# Reading an antibody interface on a bacterial ferredoxin

The target, a (2Fe-2S) ferredoxin from Terriglobus: MAVPERQILVCINERDPSASRPSCRNEGSKKLKDELKDLVKDAGLKGRVRVLETSCMDQCEHAAVCVVYPDNVWYSFVKAKDAEEIVQEHLLNNRPVEHLLHDNPANLAHAERRAEKRN

The starting antibody Fv: VH: EVQLVESGGDLVKPGGSLKLSCAASGFTFSSFYMSWVRQTPDKRLEWVATIVRLGTRKYYPDTVKGRFTISRDNAKNTLYLQMSSLKSEDTAMYYCTREGDSRDENGDFIVYWGQGTSVTVSS VL: NIMMTQSPSSLAVSAGEKVTMNCKSSQSVFDSDYGKYSLAWYQQKPGQSPKLLIYWASTRESGVPDRFTGSGSGTDFTLTISSVQTEDLAVYYCHQALDDKRRTFGGGTKLEIK

Predicted complex (target, then binder):
């Protein structure tokens, strides 16, 4: 069986709800992973794209986080309702979803505000 | 300011068809799931349909499944509800609705409602 | 389908009184990812569209006065108005939004002010 063309890695790390640092599971990442898996199947990408769970990828202020390899495209503040765009735009048509990009200025600012609120 | 304006409600006979529209403004329409919720004359609220951002999935309760079709035109910022095989129990005020921003804590709950458009199904 | 049952169907109170109304779901509306109940309360004043009051069972929407309190767990939920104002005349609905495939409202509780 050939290796997939792409893998999307979804952080499902979970911290105690009382923890000061956010975690991807508590931002809905398990629902995101499940929705991505269903949409990948429905789009005919099974075998070409793998949806994988990971532990913490050290981007918790951006939770929930996922990354597409080999593209090395990181997404921030991802919810299950973003999954359709990721599958349709990025995984099918090679167009990264701009508003979800980790390095998008709005997302960087949001992550900074989240970190300041924690302190 | 978020605005949702429904139109196309009318009096129709049982078995008839009707298409409702919802003009959206004040937000990036293509970034949101959209839904229809109806209110029957006895004031009960009933969810009718939901459509995802790009329209690749649509959800309905069994009461309307197969008779109603939700659709959207993201270029025109317009949501639609095509109703067919109408029954007297479809008589209601039909509301166009949007959830909160996905980054806000209320993102999974309906926050915005239009004024509604009235549909009456009567002989 | 998750059935939502509200009680009482109507009540009338004097301004300043405490009001409690109940909502019961036929099965749990607990969201295991968020660790919260996917339960909301809506207020519909006469001639108006519904307005979100409470989400996640107990969190007030922005601009909602603190006299409105949501509480409950499991399948039993409560909306309390600690000191009713005349502008609180409305029908109140509970609503569950656990997933996109099942969304249901309670039958409503009509609040009248004597």
């Amino acid at each position: 069986m050939a290796v997939p063309e792409r893998q999307i890695l979804v952080c499902i790390n979970e911290r105690d709800p009382s923890a000061s640092r956010p975690s991807c599971r508590n931002e809905g990442s398990k629902k995101l992973k499940d929705e991505l898996k269903d949409l990948v199947k429905d789009a005919g990408l099974k075998g070409r794209v793998r949806v994988l769970e990971t532990s913490c990828m050290d981007q918790c202020e951006h939770a929930a986080v996922c990354v597409v390899y080999p593209d090395n495209v990181w997404y921030s503040f991802v919810k299950a309702k973003d999954a359709e765009e990721i599958v349709q735009e990025h995984l099918l048509n090679n167009r990264p979803v701009e508003h979800l990009l980790h390095d998008n200025p709005a997302n960087l600012a949001h992550a900074e505000r989240r970190a300041e609120k924690r302190n | 300011e978020v605005q949702l304006v429904e139109s196309g409600g009318d009096l129709v006979k049982p078995g008839g068809s009707l298409k409702l529209s919802c003009a959206a403004s004040g937000f990036t329409f293509s970034s949101f799931y959209m839904s229809w919720v109806r209110q029957t004359p006895d004031k009960r609220l009933e969810w009718v349909a939901t459509i995802v951002r790009l329209g690749t999935r649509k959800y309905y309760p069994d009461t309307v499944k197969g008779r109603f079709t939700i659709s959207r035109d993201n270029a025109k910022n317009t949501l639609y509800l095509q109703m067919s095989s109408l029954k007297s129990e479809d008589t209601a005020m039909y509301y166009c609705t949007r959830e909160g921003d996905s980054r806000d804590e209320n993102g999974d709950f309906i926050v915005y409602w239009g004024q509604g458009t009235s549909v009456t199904v009567s002989s | 389908n998750i059935m939502m049952t509200q009680s009482p169907s109507s009540l009338a109170v004097s301004a300043g009184e405490k009001v409690t109304m109940n909502c019961k779901s036929s099965q749990s509306v607990f969201d295991s990812d968020y660790g919260k109940y996917s339960l909301a309360w809506y207020q519909q004043k006469p001639g108006q569209s519904p307005k979100l009051l409470i989400y996640w069972a107990s969190t007030r929407e922005s601009g909602v006065p603190d006299r409105f309190t949501g509480s409950g767990s499991g399948t039993d939920f409560t909306l309390t108005i600690s000191s009713v104002q005349t502008e609180d005349l409305a029908v109140y609905y509970c609503h569950q939004a656990l997933d996109d495939k099942r969304r249901t409202f309670g039958g409503g509780t009509k609040l009248e002010i004597k």

The site is mostly helical and rich in charge. The antibody's heavy-chain loops sit mainly over target residues Lys81 to Gln88, while its first light-chain loop meets the stretch from Arg25 to Lys31. Numbering runs sequentially along each chain, rather than following an antibody scheme.

All structures and binding effects here are computed, not measured, and may be mistaken. Each round tests one mutation against the parent sequence, meaning the best design so far.

## The heavy-chain loops around target Lys81 and Asp82

Q: My budget only covers variants predicted to improve binding. Does heavy-chain Y33N qualify?

A: It doesn't; predicted binding falls sharply. Heavy-chain Tyr33 rests against target Lys81, and with asparagine the model cannot place the antibody reliably. A broad ring suits lysine's long hydrocarbon stem, which a short amide probably cannot cover.

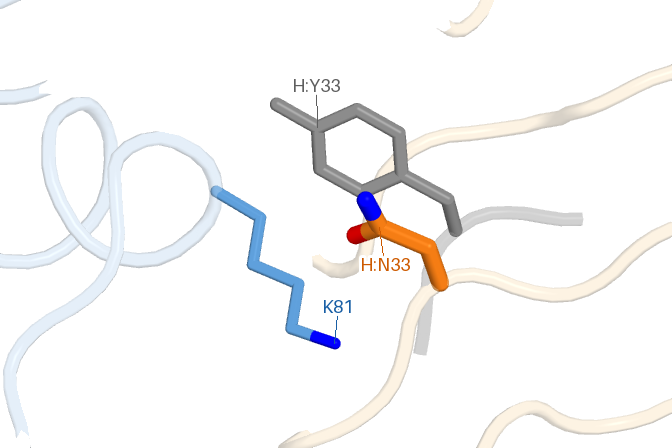
Heavy-chain Y33N beside target Lys81, with the old side chain gray, the new one orange and target residues blue. The close-ups each come from a single predicted structure, whose polar contacts are dashed; only those that persist from model to model count as bonds in the text.

Q: True or false: heavy-chain S102D would boost predicted affinity.

A: False; predicted affinity goes down. The serine only grazes target Lys79, whereas aspartate lands near target Asp82, where repulsion is the likely cost. Several other contacts disappear, including heavy-chain Arg53's packing against that same Asp82.

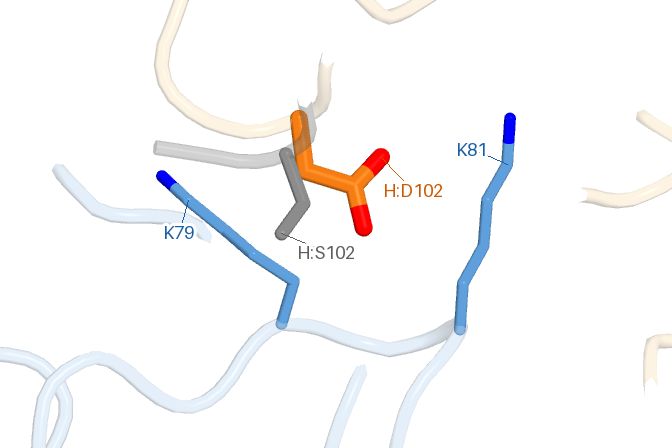
Heavy-chain S102D with target Lys79 and Lys81.

Q: Is it true that heavy-chain R53K would leave modelled binding unaffected?

A: No, modelled binding rises. Lysine keeps arginine's salt bridges to target Asp82 and Glu85 and its backbone hydrogen bond to Glu84. It gives up a hydrogen bond to the Lys81 backbone and shifts its packing from Lys81 and Asp82 to Glu85. The slimmer charged tip may fit this acidic patch more comfortably. R53K joins the parent sequence.

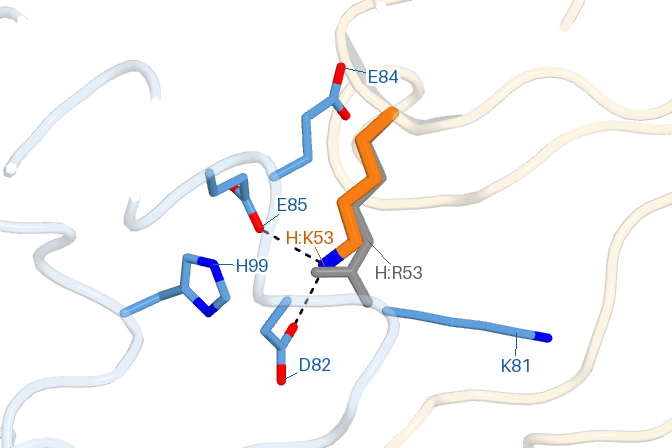
Heavy-chain R53K among target Lys81, Asp82, Glu84, Glu85 and His99.

Q: May I ask whether heavy-chain D108E is bad news for predicted binding?

A: No, the prediction is neither good nor bad. Aspartate forms a salt bridge with target Lys81, while the longer glutamate makes only glancing contact. Other nearby acids, such as heavy-chain Glu99, may cushion the loss. Asp108 stays.

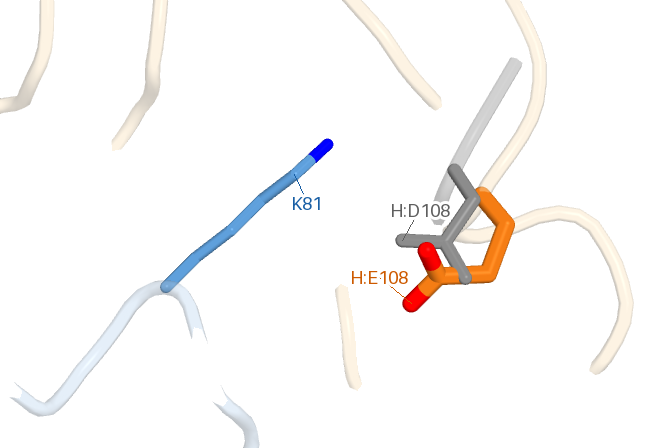
Heavy-chain D108E next to target Lys81.

## Target Lys31, Lys81 and Glu84

Q: Is the light-chain L98E variant predicted to be a stronger binder?

A: No, it is expected to bind about as well. Leucine and glutamate both just brush target Lys31, so the added charge finds no salt bridge. Light-chain Asp33 gains a backbone hydrogen bond to target Asn26, without evident benefit. The parent sequence stands.

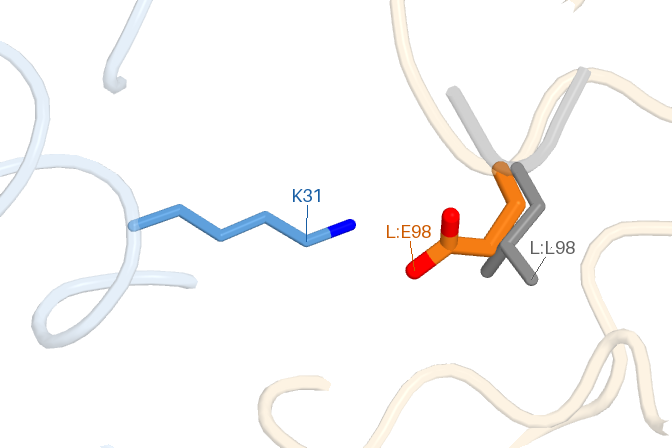
Light-chain L98E near target Lys31.

Q: I'm working through a panel of designs: does heavy-chain Y33D make the antibody stick better in the model?

A: No, it makes modelled binding much worse. An acid beside target Lys81 sounds attractive, but aspartate hardly reaches the lysine that tyrosine lies against. Heavy-chain residues 52 to 54 also lose contacts with target Glu84, and new backbone hydrogen bonds elsewhere do not compensate. The ring may help seat the neighbouring loop.

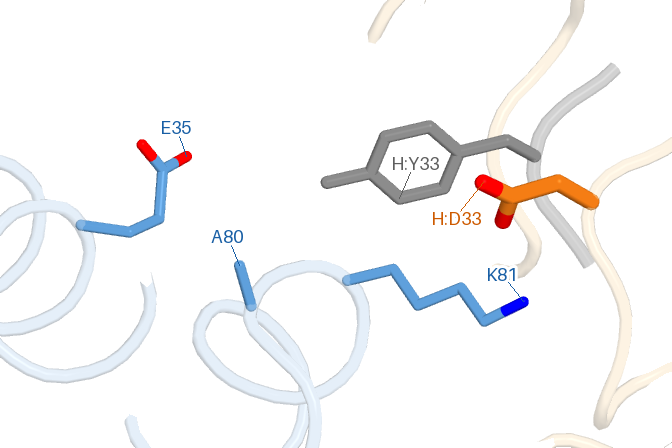
Heavy-chain Y33D with target Glu35, Ala80 and Lys81.

Q: I can only pay for predicted gains. Does heavy-chain V52S qualify?

A: It qualifies; predicted binding goes up. Valine merely presses against target Glu84, while serine donates a hydrogen bond to it. A hydroxyl is plausibly a better neighbour for a carboxylate than a greasy branch. V52S is carried forward alongside R53K.

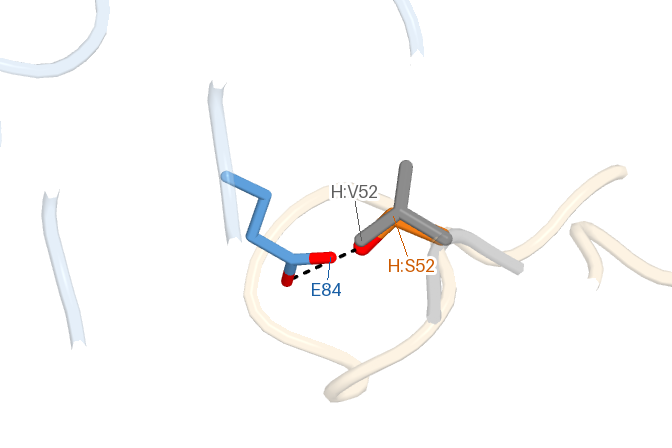
Heavy-chain V52S beside target Glu84.

## The first light-chain loop

Q: True or false: light-chain D33Y would raise computed affinity.

A: True, computed affinity goes up. Aspartate has a salt bridge to target Arg25, touches Gly28 and hydrogen-bonds to the backbone of Lys30 and Lys31. Tyrosine surrenders those, keeps the packing on both lysines, and adds packing and a hydrogen bond with target Asp34.

Light-chain Asp31 also loses its salt bridge to target Lys31, and light-chain Tyr34 leaves target Glu27. A ring across the lysine stems, with a hydroxyl reaching an acid, apparently outweighs all this. D33Y enters the parent sequence.

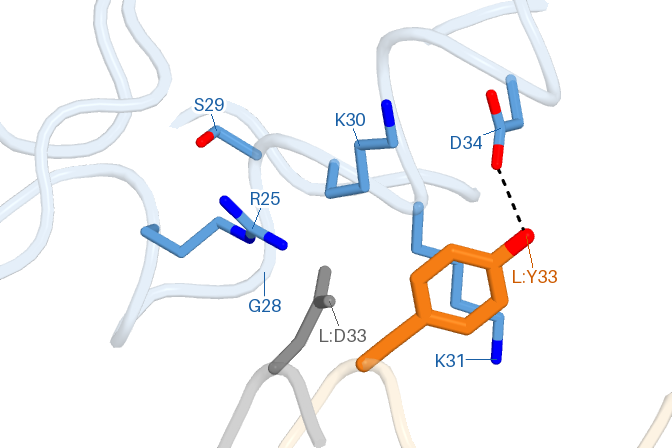
Light-chain D33Y with target Arg25, Gly28, Ser29, Lys30, Lys31 and Asp34.

Q: Would light-chain D31L leave predicted binding unaffected?

A: No, predicted binding drops. Neither the parent's aspartate nor the leucine holds a lasting contact with the target, but light-chain Tyr33 stops packing against target Asp34. The effect looks indirect: Asp31 may help shape the loop that presents the tyrosine.

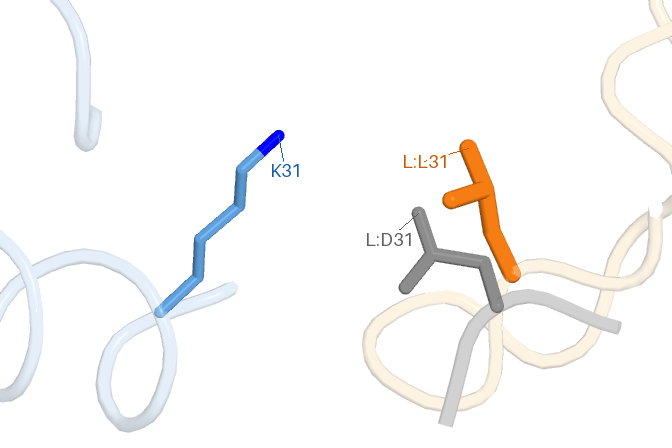
Light-chain D31L near target Lys31.

## The second and third heavy-chain loops

Q: If you don't mind my asking, is heavy-chain R103L bad news for modelled binding?

A: No, it is neutral in the model. Arginine hydrogen-bonds to target Asn107 and leans on His110. Leucine loses the bond, keeps His110 and picks up target Phe77, seemingly an even trade of polar for hydrophobic contact. The arginine stays.

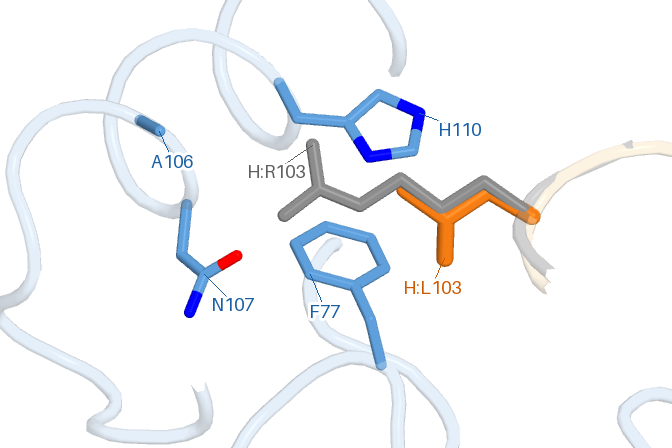
Heavy-chain R103L with target Phe77, Ala106, Asn107 and His110.

Q: Does the model make heavy-chain G55T a stronger binder?

A: No, it is predicted to bind about as well. Glycine hydrogen-bonds to target Glu84 through its backbone, and threonine does the same. Heavy-chain Lys53 gains a bond to the target's Lys81 backbone, but that is not enough to displace the parent sequence.

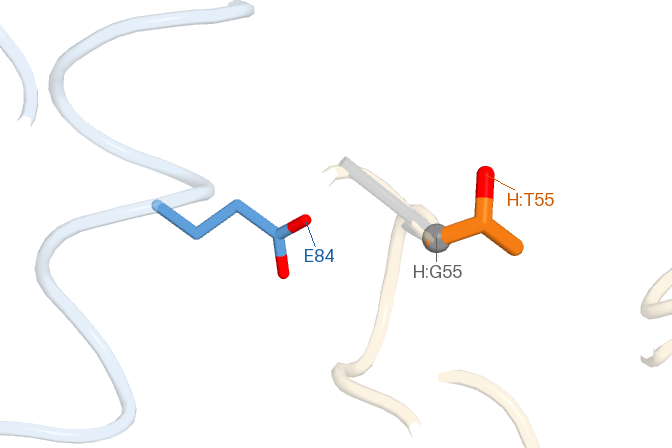
Heavy-chain G55T beside target Glu84.

Q: I'd appreciate your view on another design in the panel: is heavy-chain G55K expected to stick better?

A: No, expected binding stays roughly where it was. Lysine forms no salt bridge with target Glu84; it preserves the backbone bond, and heavy-chain Lys53 gains the same bond as in the previous round. Position 55 appears to work through its main chain, and glycine remains.

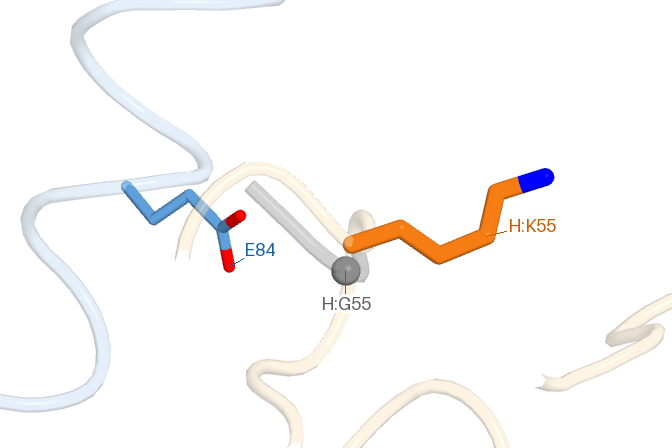
Heavy-chain G55K beside target Glu84.

## Side chains facing the target's helices

Q: With a budget only for predicted improvements, does light-chain Y33W qualify?

A: It doesn't; predicted binding falls steeply. Tryptophan still lies against target Lys30 and Lys31, but loses both of tyrosine's interactions with Asp34. Being aromatic seems insufficient without a well-placed hydroxyl, and the larger ring may also fit awkwardly.

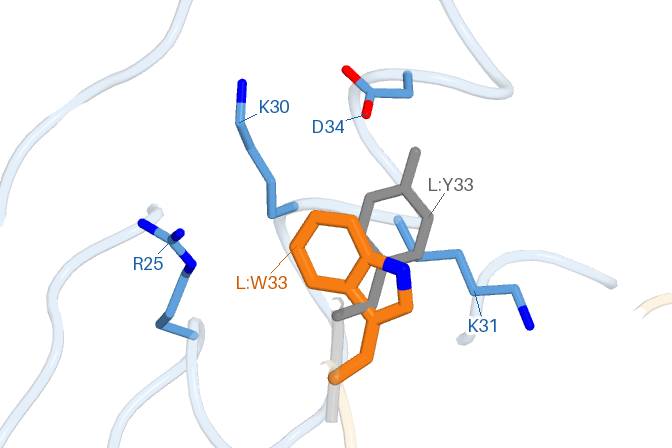
Light-chain Y33W with target Arg25, Lys30, Lys31 and Asp34.

Q: True or false: heavy-chain L54F would boost modelled affinity.

A: False; modelled affinity goes down. Phenylalanine keeps leucine's backbone bond to target Glu84 and its packing on Glu84, Glu85 and Gln88, and even reaches Glu89. However, heavy-chain Lys53 no longer packs against Glu85. The bulkier ring may crowd its neighbour, so a wider footprint need not help.

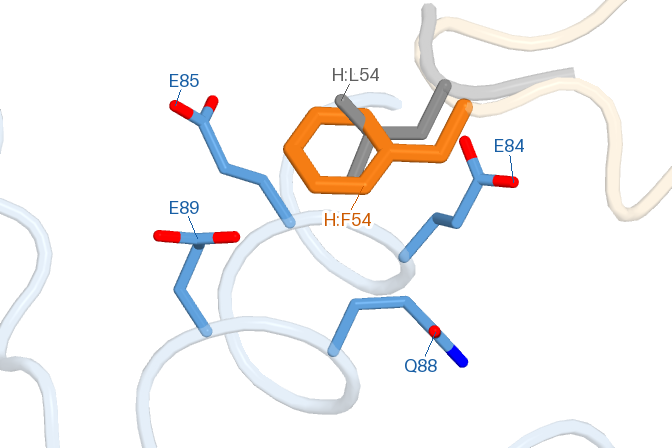
Heavy-chain L54F against target Glu84, Glu85, Gln88 and Glu89.

Q: Is it true that light-chain Y33N would make no difference to computed binding?

A: No, computed binding drops. Of tyrosine's partners, target Lys30, Lys31 and Asp34, asparagine retains only Lys31. Light-chain Tyr34 regains target Glu27 and heavy-chain Arg103 bonds to the target's His99 backbone, without making up the difference. Like tryptophan and the original aspartate, asparagine misses Asp34, which suggests that contact matters.

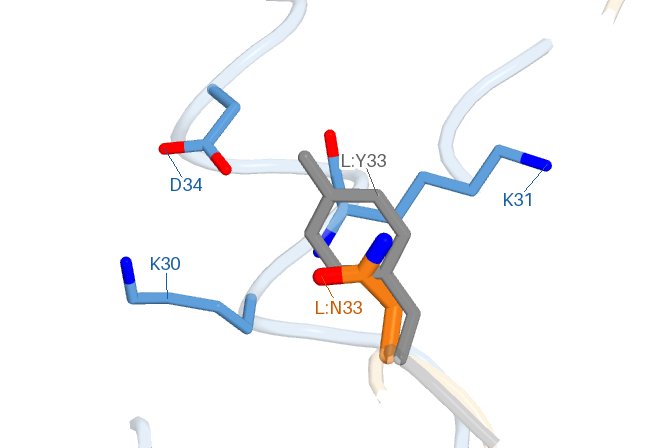
Light-chain Y33N with target Lys30, Lys31 and Asp34.

Q: Could I ask whether heavy-chain Y33Q is bad news for predicted binding?

A: Yes, the prediction is bad news, though milder than for asparagine or aspartate here. Glutamine packs against target Lys81 as tyrosine does, so the contacts alone don't explain the drop. Its length may preserve some support while falling short of a rigid, flat ring.

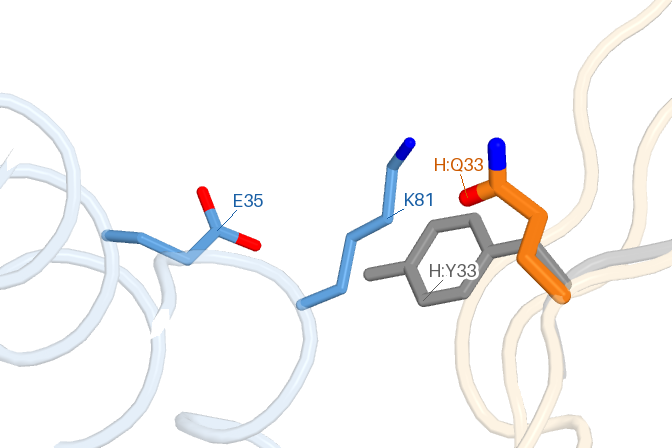
Heavy-chain Y33Q with target Glu35 and Lys81.

## The whole interface

The best design combines heavy-chain V52S/R53K with light-chain D33Y. It is predicted to bind far better than the starting antibody, with a confidently modelled interface.

Its sequence: VH: EVQLVESGGDLVKPGGSLKLSCAASGFTFSSFYMSWVRQTPDKRLEWVATISKLGTRKYYPDTVKGRFTISRDNAKNTLYLQMSSLKSEDTAMYYCTREGDSRDENGDFIVYWGQGTSVTVSS VL: NIMMTQSPSSLAVSAGEKVTMNCKSSQSVFDSYYGKYSLAWYQQKPGQSPKLLIYWASTRESGVPDRFTGSGSGTDFTLTISSVQTEDLAVYYCHQALDDKRRTFGGGTKLEIK

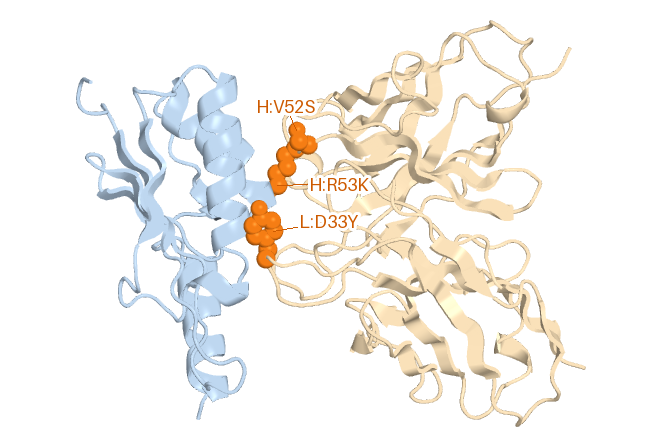
The final complex, with the target pale blue, the antibody pale orange and side chains that differ from the start as orange spheres.

## What this target wants

At target Lys81, the predictions favor the ring of heavy-chain Tyr33, accompanied by salt bridges from heavy-chain Glu99 and Asp108. Every smaller polar replacement tried for that ring fares worse.

At the acidic patch of target Asp82, Glu84 and Glu85, they favor hydrogen-bond donors and a positive charge. Heavy-chain Ser52, Thr56 and the backbone of residues 53 to 56 hold Glu84, Lys53 bridges Asp82 and Glu85, and Leu54 supplies packing of moderate size. Nearby, heavy-chain Arg57 pairs with target Asp42, though no round tests it.

At target Lys30, Lys31 and Asp34, they favor tyrosine at light-chain 33, which packs on the lysines and hydrogen-bonds to the acid. Light-chain Asp31 is worth keeping, probably as loop support.

Heavy-chain 55, 103 and 108 and light-chain 98 tolerate the substitutions tried, with no predicted gain. The changes to avoid, according to the model, are giving up either Tyr33, placing an acid at heavy-chain 102 near target Asp82, and enlarging heavy-chain Leu54 to phenylalanine.